Engineer: What surface of the target does this binder cover?

Analyst: A helix and the neighbouring strand edge of a UspA domain-containing protein from Cannabis sativa, with the loop that joins them. Hydrophobic side chains line the seam between helix and strand, flanked by acidic ones. All structures and binding outcomes here come from computation, not measurement.

Engineer: The target sequence is: MATAEKPVMVLGFDHGEQSDYALEWTLDHFFVPFAPNFPFQLVIVHAIHISHPFIKQLGPAVAKERAFEMSAERVLDKTQQIFVTKSVKDVVVEVIEGEAHNVLCQTVEKHHASMLVVGNNGYGYGAIKRLFWRGVSDYCAQHAKCSVMTVKKPKIKRS

The starting design, an 83-residue minibinder, is: LRRRIRETERRLAEARRQLRALGATPESTRRAARRAQPTDSRDSPGGRVGRYQFGSMEDTLGFQAQRLQKRLDRLRAALAAAQ

Predicted starting complex, target first:
């Protein structure tokens, strides 16, 4: 019955180390210390880059469906491990077909988000890497209608 | 293939252990997994959208256990077919 009126935080997530770190860092600093009264509704968004300009009778719809399911499964597997490890609840995960920067900005608009969080390196799984590593955060800072936070994983300084 | 089965079994056992620690019963776990089922929008102009909501730790763990069991079933079937 009652509608939650928390501000929404959108976090861009892929299957890379940078987004893993960004999610964990965000939970550790904005969620875990405030449990059980989390200050944001967290919406985790994964853009699936499915290149299907090809429309063949051999079952492109089946391949697309399987690709979507596999990508969603991978994201859910990773994010749920992190939610359990951090004891975080009240989280939404959205898996959306589209280009990463468009999906992120559109999701911010859809949810009227107060903040967008992204990892430092761009989304880029087989995509145009030059564009993305100049990057998604720069694009979102110019076009998203909210504050944008880029979380950078420190380099490993061992041995 | 056998390595993936062992890993999946280990993760499923851990999820079930955590559910028991939360006081979850088999029935409450099934309810939690149903609550976390995706809302799917098939006809979006931007393409397919799957939305998953995890309102509680039991929702998260219940859904995770369900997914791991399905993965385990698929892996075991694949192993049996290969034998």
């Amino acid at each position: 019955m009652a509608t939650a009126e928390k501000p929404v935080m959108v976090l861009g997530f892929d299957h890379g180390e940078q987004s893993d770190y960004a999610l964990e860092w965000t939970l550790d600093h904005f969620f875990v210390p405030f449990a059980p009264n989390f200050p944001f509704q967290l919406v985790i968004v994964h853009a699936i880059h499915i290149s299907h300009p090809f429309i063949k009778q051999l079952g492109p719809a089946v391949a697309k469906e399987r690709a979507f399911e596999m990508s969603a499964e991978r994201v859910l597997d990773k994010t749920q491990q992190i939610f359990v490890t951090k004891s975080v609840k009240d989280v939404v995960v959205e898996v959306i077909e589209g280009e990463a920067h468009n999906v992120l900005c559109q999701t911010v608009e859809k949810h009227h988000a107060s903040m967008l969080v992204v990892g430092n390196n761009g989304y880029g799984y087989g995509a145009i890497k030059r564009l993305f590593w100049r990057g998604v955060s720069d694009y979102c800072a110019q076009h998203a209608k909210c504050s944008v936070m880029t979380v950078k994983k420190p380099k490993i300084k061992r041995s | 293939l056998r390595r993936r089965i062992r890993e999946t079994e280990r993760r499923l056992a851990e999820a079930r252990r955590q559910l028991r620690a939360l006081g979850a019963t088999p029935e409450s776990t099934r309810r939690a997994a149903r609550r976390a089922q995706p809302t799917d929008s098939r006809d979006s102009p931007g393409g397919r959208v799957g939305r998953y909501q995890f309102g509680s730790m039991e929702d998260t763990l219940g859904f995770q256990a369900q997914r791991l069991q399905k993965r385990l079933d698929r892996l075991r079937a694949a192993l049996a077919a290969a034998q």

The first trial changes binder Phe54 to Leu. This strand residue rests against target Leu76, Gln80 and Val93. What's the predicted effect on binding?

Analyst: Negative. Leucine keeps the backbone hydrogen bonds and touches target Gln80 and Phe83, but loses Leu76 and Val93. It probably cannot span the seam as the ring does. The start remains the running best.

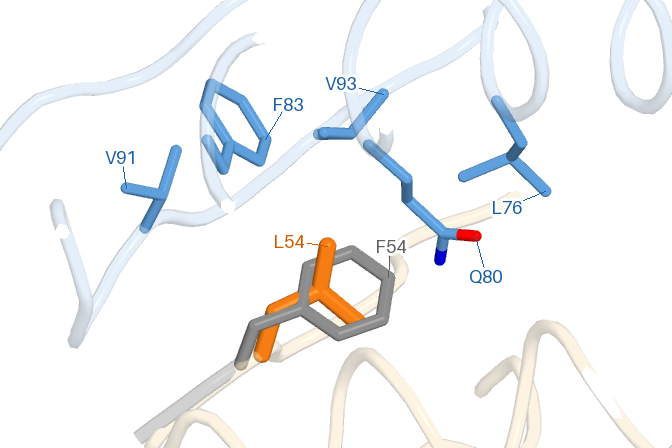
Binder Phe54 to Leu, with the old side chain gray, the new one orange, and target Leu76, Gln80, Phe83, Val91 and Val93 blue. The close-ups each come from a single predicted structure, whose polar contacts are dashed; the text follows the consensus of the predictions, so the two can differ.

Engineer: Describe the change in affinity from binder Gln18 to Trp with Gly55 to Leu. Gln18, in the first helix, grazes target Val84; Gly55, in a loop, grazes target Lys89 and Asp90.

Analyst: Predicted affinity falls sharply. No reliable bound arrangement emerges, so contacts cannot explain the loss, and neither bulky replacement can be singled out.

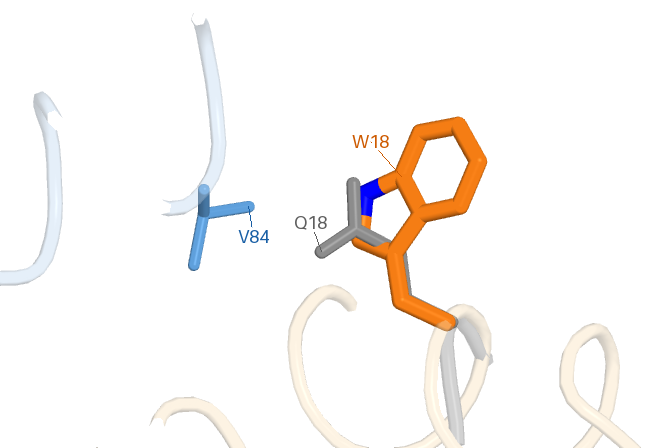
Binder Gln18 to Trp near target Val84, with the variant overlaid on the earlier design's pose.

Engineer: Is binder Gly47 to Tyr worth it? That loop glycine only brushes target Glu97.

Analyst: Not for binding; no real change is expected. Tyrosine also only brushes that glutamate, so its ring seems to find little to hold. Binder Arg48 loses a hydrogen bond to the same residue. The mutation is not kept.

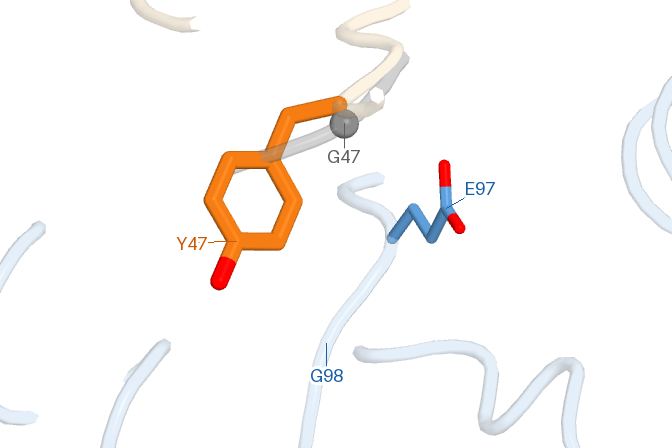
Binder Gly47 to Tyr beside target Glu97 and Gly98.

Engineer: Binder Tyr52, on the strand, lies against target Leu76 and Val93 and pairs backbones with the latter. What consequence does Tyr52 to Leu have?

Analyst: Modelled binding becomes much weaker. The variant has no dependable placement, though a plausible inference is that the seam needs a broader side chain here.

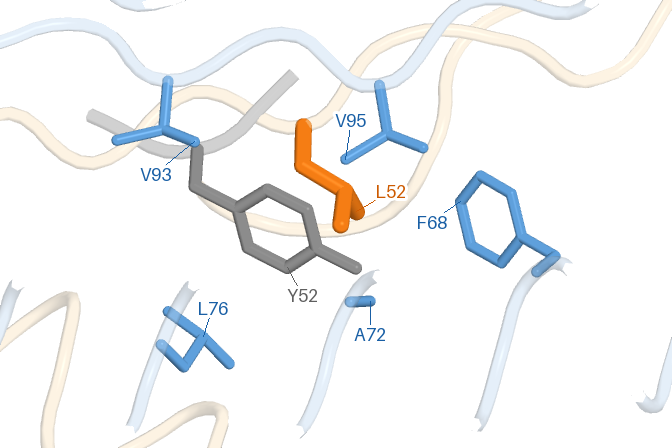
Binder Tyr52 to Leu among target Phe68, Ala72, Leu76, Val93 and Val95.

Engineer: Next come binder Arg11 to Glu and Gln18 to His, in the first helix. Arg11 forms a salt bridge with target Asp77, while Gln18 skims target Val84. Should I expect binding to stay intact, or change?

Analyst: Expect it to stay about intact. Glu11 makes no lasting contact, and His18 still skims the valine. The salt bridge appears dispensable, at least in this pairing. Neither mutation carries forward.

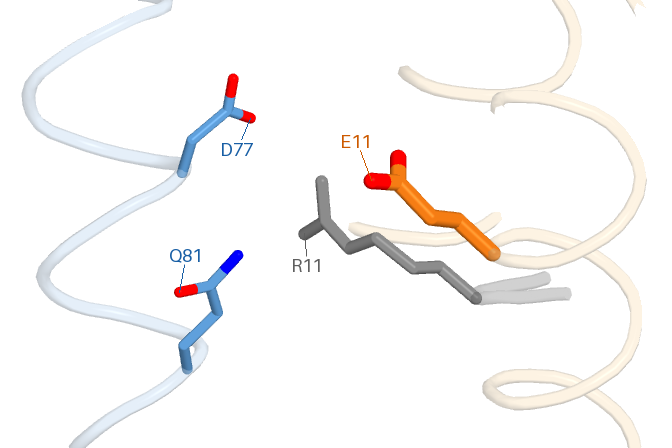
Binder Arg11 to Glu near target Asp77 and Gln81.

Engineer: Back to the ring against target Leu76, Gln80 and Val93. Could Phe54 to Tyr cost the binder some grip?

Analyst: Yes, the predicted grip loosens greatly, leaving no trustworthy pose. Tyrosine adds only a hydroxyl, which may lack room or a hydrogen-bond partner. Together with the leucine result, that suggests a closely fitted, nonpolar pocket.

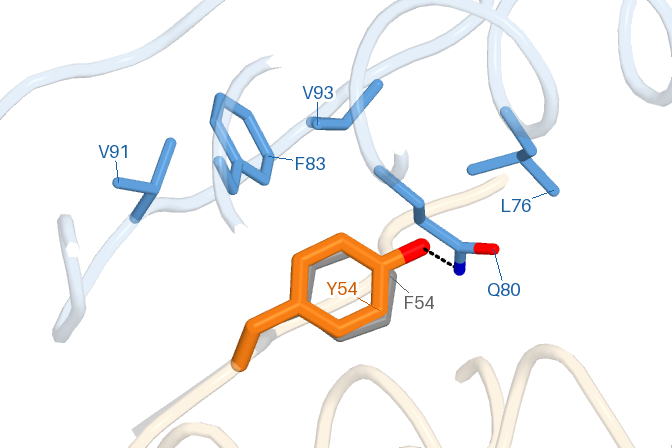
Binder Phe54 to Tyr among target Leu76, Gln80, Phe83, Val91 and Val93.

Engineer: Binder Leu61, in the third helix, leans on target Val84. Your prediction for Leu61 to Tyr?

Analyst: Negative. Tyrosine still meets the valine, but binder Arg67 loses its packing against target Leu76. The larger ring may disturb how the helix sits.

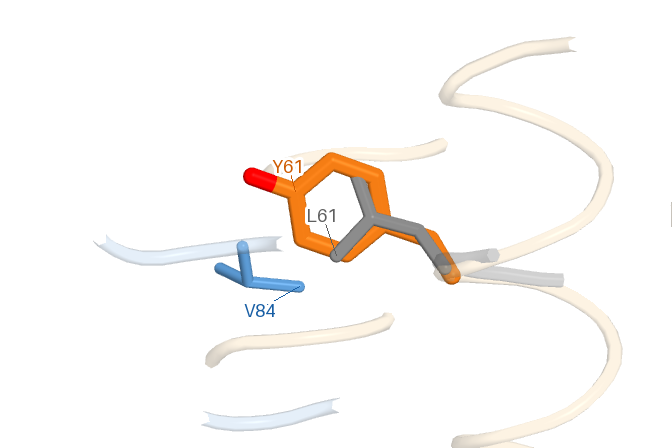
Binder Leu61 to Tyr beside target Val84.

Engineer: How does affinity respond to binder Tyr52 to Phe with Thr60 to Ser? Tyr52 covers target Leu76 and Val93. Thr60, in the third helix, touches target Gln80 and Phe83, and its backbone hydrogen-bonds to that glutamine.

Analyst: Predicted affinity falls, and the binder's placement is too uncertain to read contacts from. One mutation removes a hydroxyl and the other a methyl group; either or both could matter.

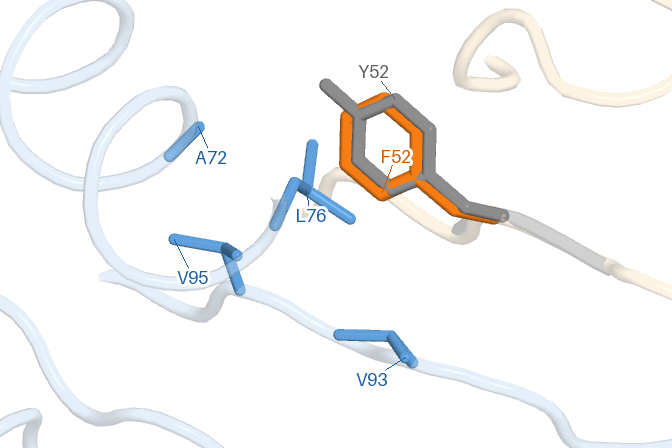
Binder Tyr52 to Phe with target Ala72, Leu76, Val93 and Val95.

Engineer: Consider binder Gln53 to Arg with Gln64 to Ile. Gln53, on the strand, contacts target Val92; Gln64, on the third helix, just reaches target Gln80, Gln81 and Val84. Worth it?

Analyst: Probably not; binding is predicted to fall steeply. With no convincing complex and both changes made together, the cause stays open.

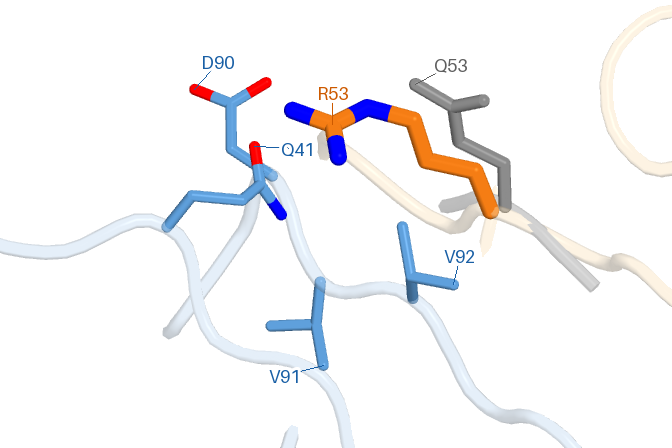
Binder Gln53 to Arg near target Gln41, Asp90, Val91 and Val92, with the variant overlaid on the earlier design's pose.

Engineer: What follows from binder Arg48 to Phe with Met57 to Tyr? Arg48, in a loop, salt-bridges target Glu65, lies on Phe68 and hydrogen-bonds to Glu97. Met57, in the third helix, touches target Val84 and Ser87.

Analyst: Computed binding becomes weaker. Phe48 keeps target Phe68 and the backbone pairing with Glu97, but loses the salt bridge and another hydrogen bond. Tyr57 leaves target Val84 for Ser87, Val88 and Lys89, bonding to the serine's backbone. Binder Arg71 also loses its bridge to target Asp77. Lost charge pairing may contribute, but neither mutation is isolated. The start is still the running best.

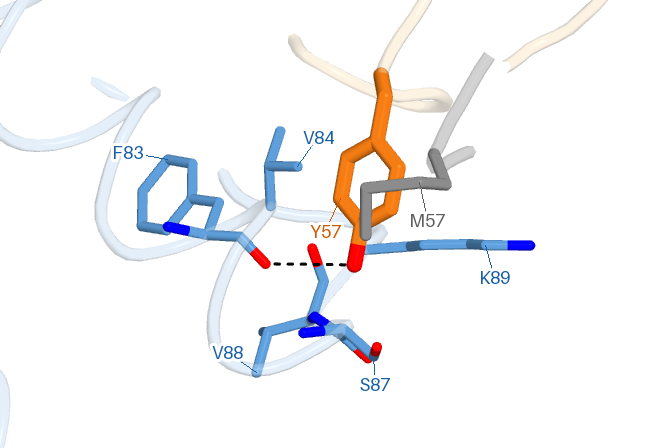
Binder Met57 to Tyr with target Phe83, Val84, Ser87, Val88 and Lys89.

Engineer: Should binder Thr60 to Ile, at the position touching target Gln80 and Phe83, leave binding intact or change it?

Analyst: Change it for the better, by prediction. Isoleucine keeps those contacts and reaches target Lys89, while binder Phe54 gains packing against target Val91. The hydrogen bond to target Gln80 survives, since it uses the binder's backbone. A larger nonpolar side chain probably fills this spot better. This becomes the running best.

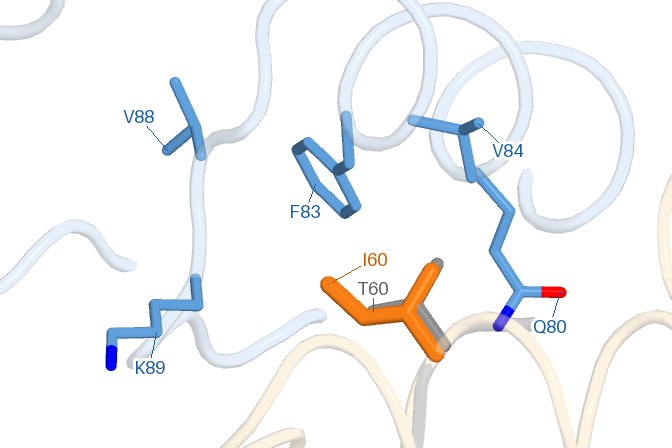
Binder Thr60 to Ile among target Gln80, Phe83, Val84, Val88 and Lys89.

Engineer: On top of that, could binder Gly62 to Ala with Gln64 to Met cost some grip? Both sit in the third helix, where Gly62 has no stable target contact and Gln64 grazes target Gln80, Gln81 and Val84.

Analyst: No, the modelled grip tightens. Met64 settles against target Gln80, while Ala62 still makes no lasting contact. Flexible methionine may improve the fit, and alanine may steady the helix, but the credit cannot be divided. Both join the running best.

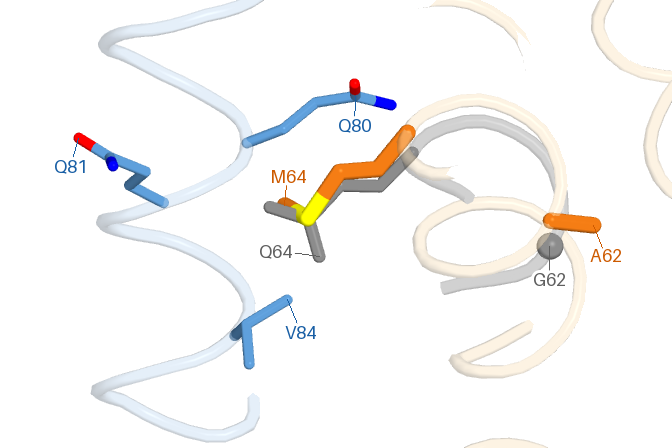
Binder Gln64 to Met and Gly62 to Ala, with target Gln80, Gln81 and Val84.

Engineer: Now binder Gly55 to Arg, in the loop that brushes target Lys89 and Asp90. Briefly, what's the effect?

Analyst: Strongly negative, as predicted binding goes. The binder shifts, with Arg55 only skimming target Val91 and Val92. Binder Gly50 takes over from Arg48 in pairing with target Glu97, binder Val49 leaves target Ile96, and binder Arg51 approaches the like-charged target Lys110. Glycine may allow a turn or close approach that larger residues cannot, which would also fit the earlier trial containing Leu55.

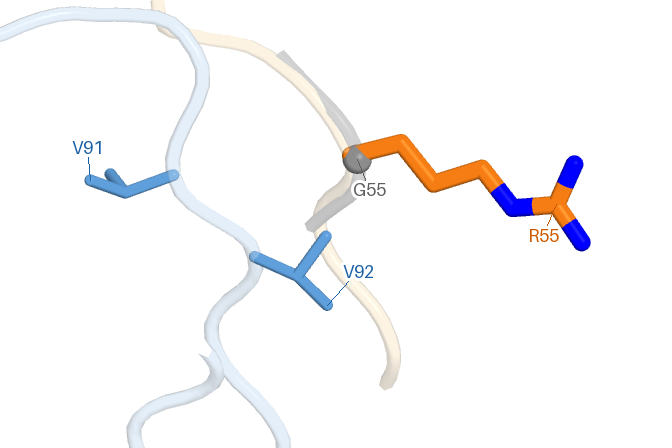
Binder Gly55 to Arg near target Val91 and Val92, with the old binder overlaid on the new pose.

Engineer: Binder Gly50, on the strand, pairs backbones with target Val95. Describe the affinity change from Gly50 to Ala.

Analyst: Predicted affinity rises. The pairing holds, the new methyl group meets target Phe68, and binder Arg42 gains a salt bridge with target Glu65. Alanine likely fills a small hydrophobic gap and may stiffen the strand. It joins the running best.

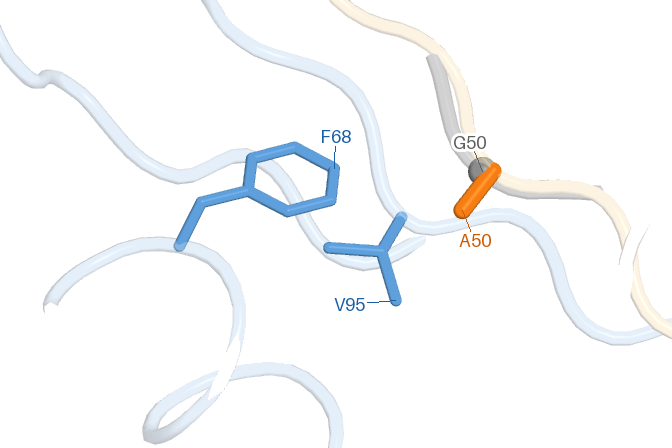
Binder Gly50 to Ala beside target Phe68 and Val95.

Engineer: Binder Ile60 now sits against target Gln80, Phe83 and Lys89. Is Ile60 to Glu worth making?

Analyst: Probably not; a large drop in binding is predicted. Glutamate keeps the backbone hydrogen bond and target Phe83, but loses the other packing, and binder Phe54 no longer presses on target Val91. Burying a charge here is probably costly. Isoleucine stays.

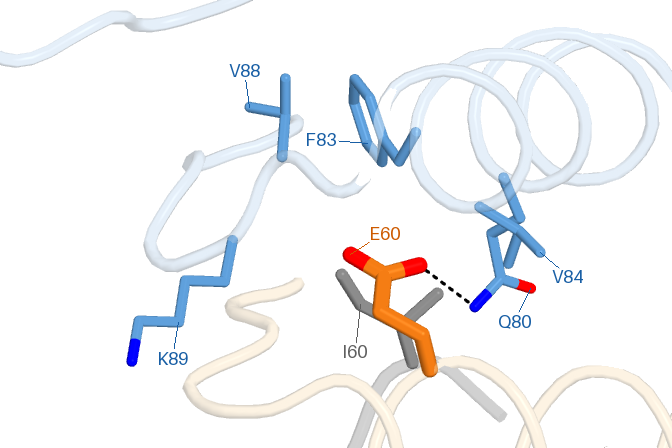
Binder Ile60 to Glu among target Gln80, Phe83, Val84, Val88 and Lys89.

Engineer: Which design is best overall?

Analyst: The one carrying Gly50 to Ala, Thr60 to Ile, Gly62 to Ala and Gln64 to Met. It is predicted to bind far better than the start, with a confidently modelled interface. Its sequence is: LRRRIRETERRLAEARRQLRALGATPESTRRAARRAQPTDSRDSPGGRVARYQFGSMEDILAFMAQRLQKRLDRLRAALAAAQ

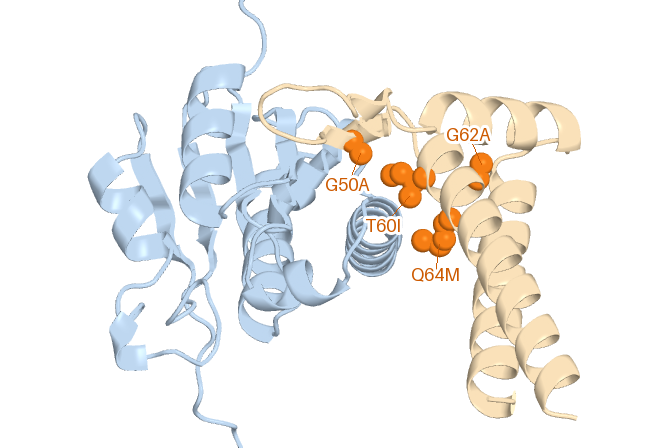
The final complex, with the target pale blue, the binder pale orange and side chains that differ from the start as orange spheres.

Engineer: So what does this target want from a binder?

Analyst: The predictions favor a binder that pairs backbones along target Asp90 to Glu97 and fits the adjoining seam closely. That means small Ala50 against target Phe68, and aromatic Tyr52 and Phe54 against target Leu76. On the binder's helix, they favor nonpolar Ile60 by target Phe83, with Met57, Leu61 and Met64 around target Val84, though Met64 is supported only alongside Ala62. In the final model, binder arginines 42, 48, 51, 67 and 71 complement the acidic border, as does the apparently dispensable Arg11.

They disfavor leucine at binder position 52 or 54, tyrosine at 54 or 61, a negative charge at 60, and a large side chain in place of Gly55. The predicted gains come from modest nonpolar additions that preserve the backbone pairing.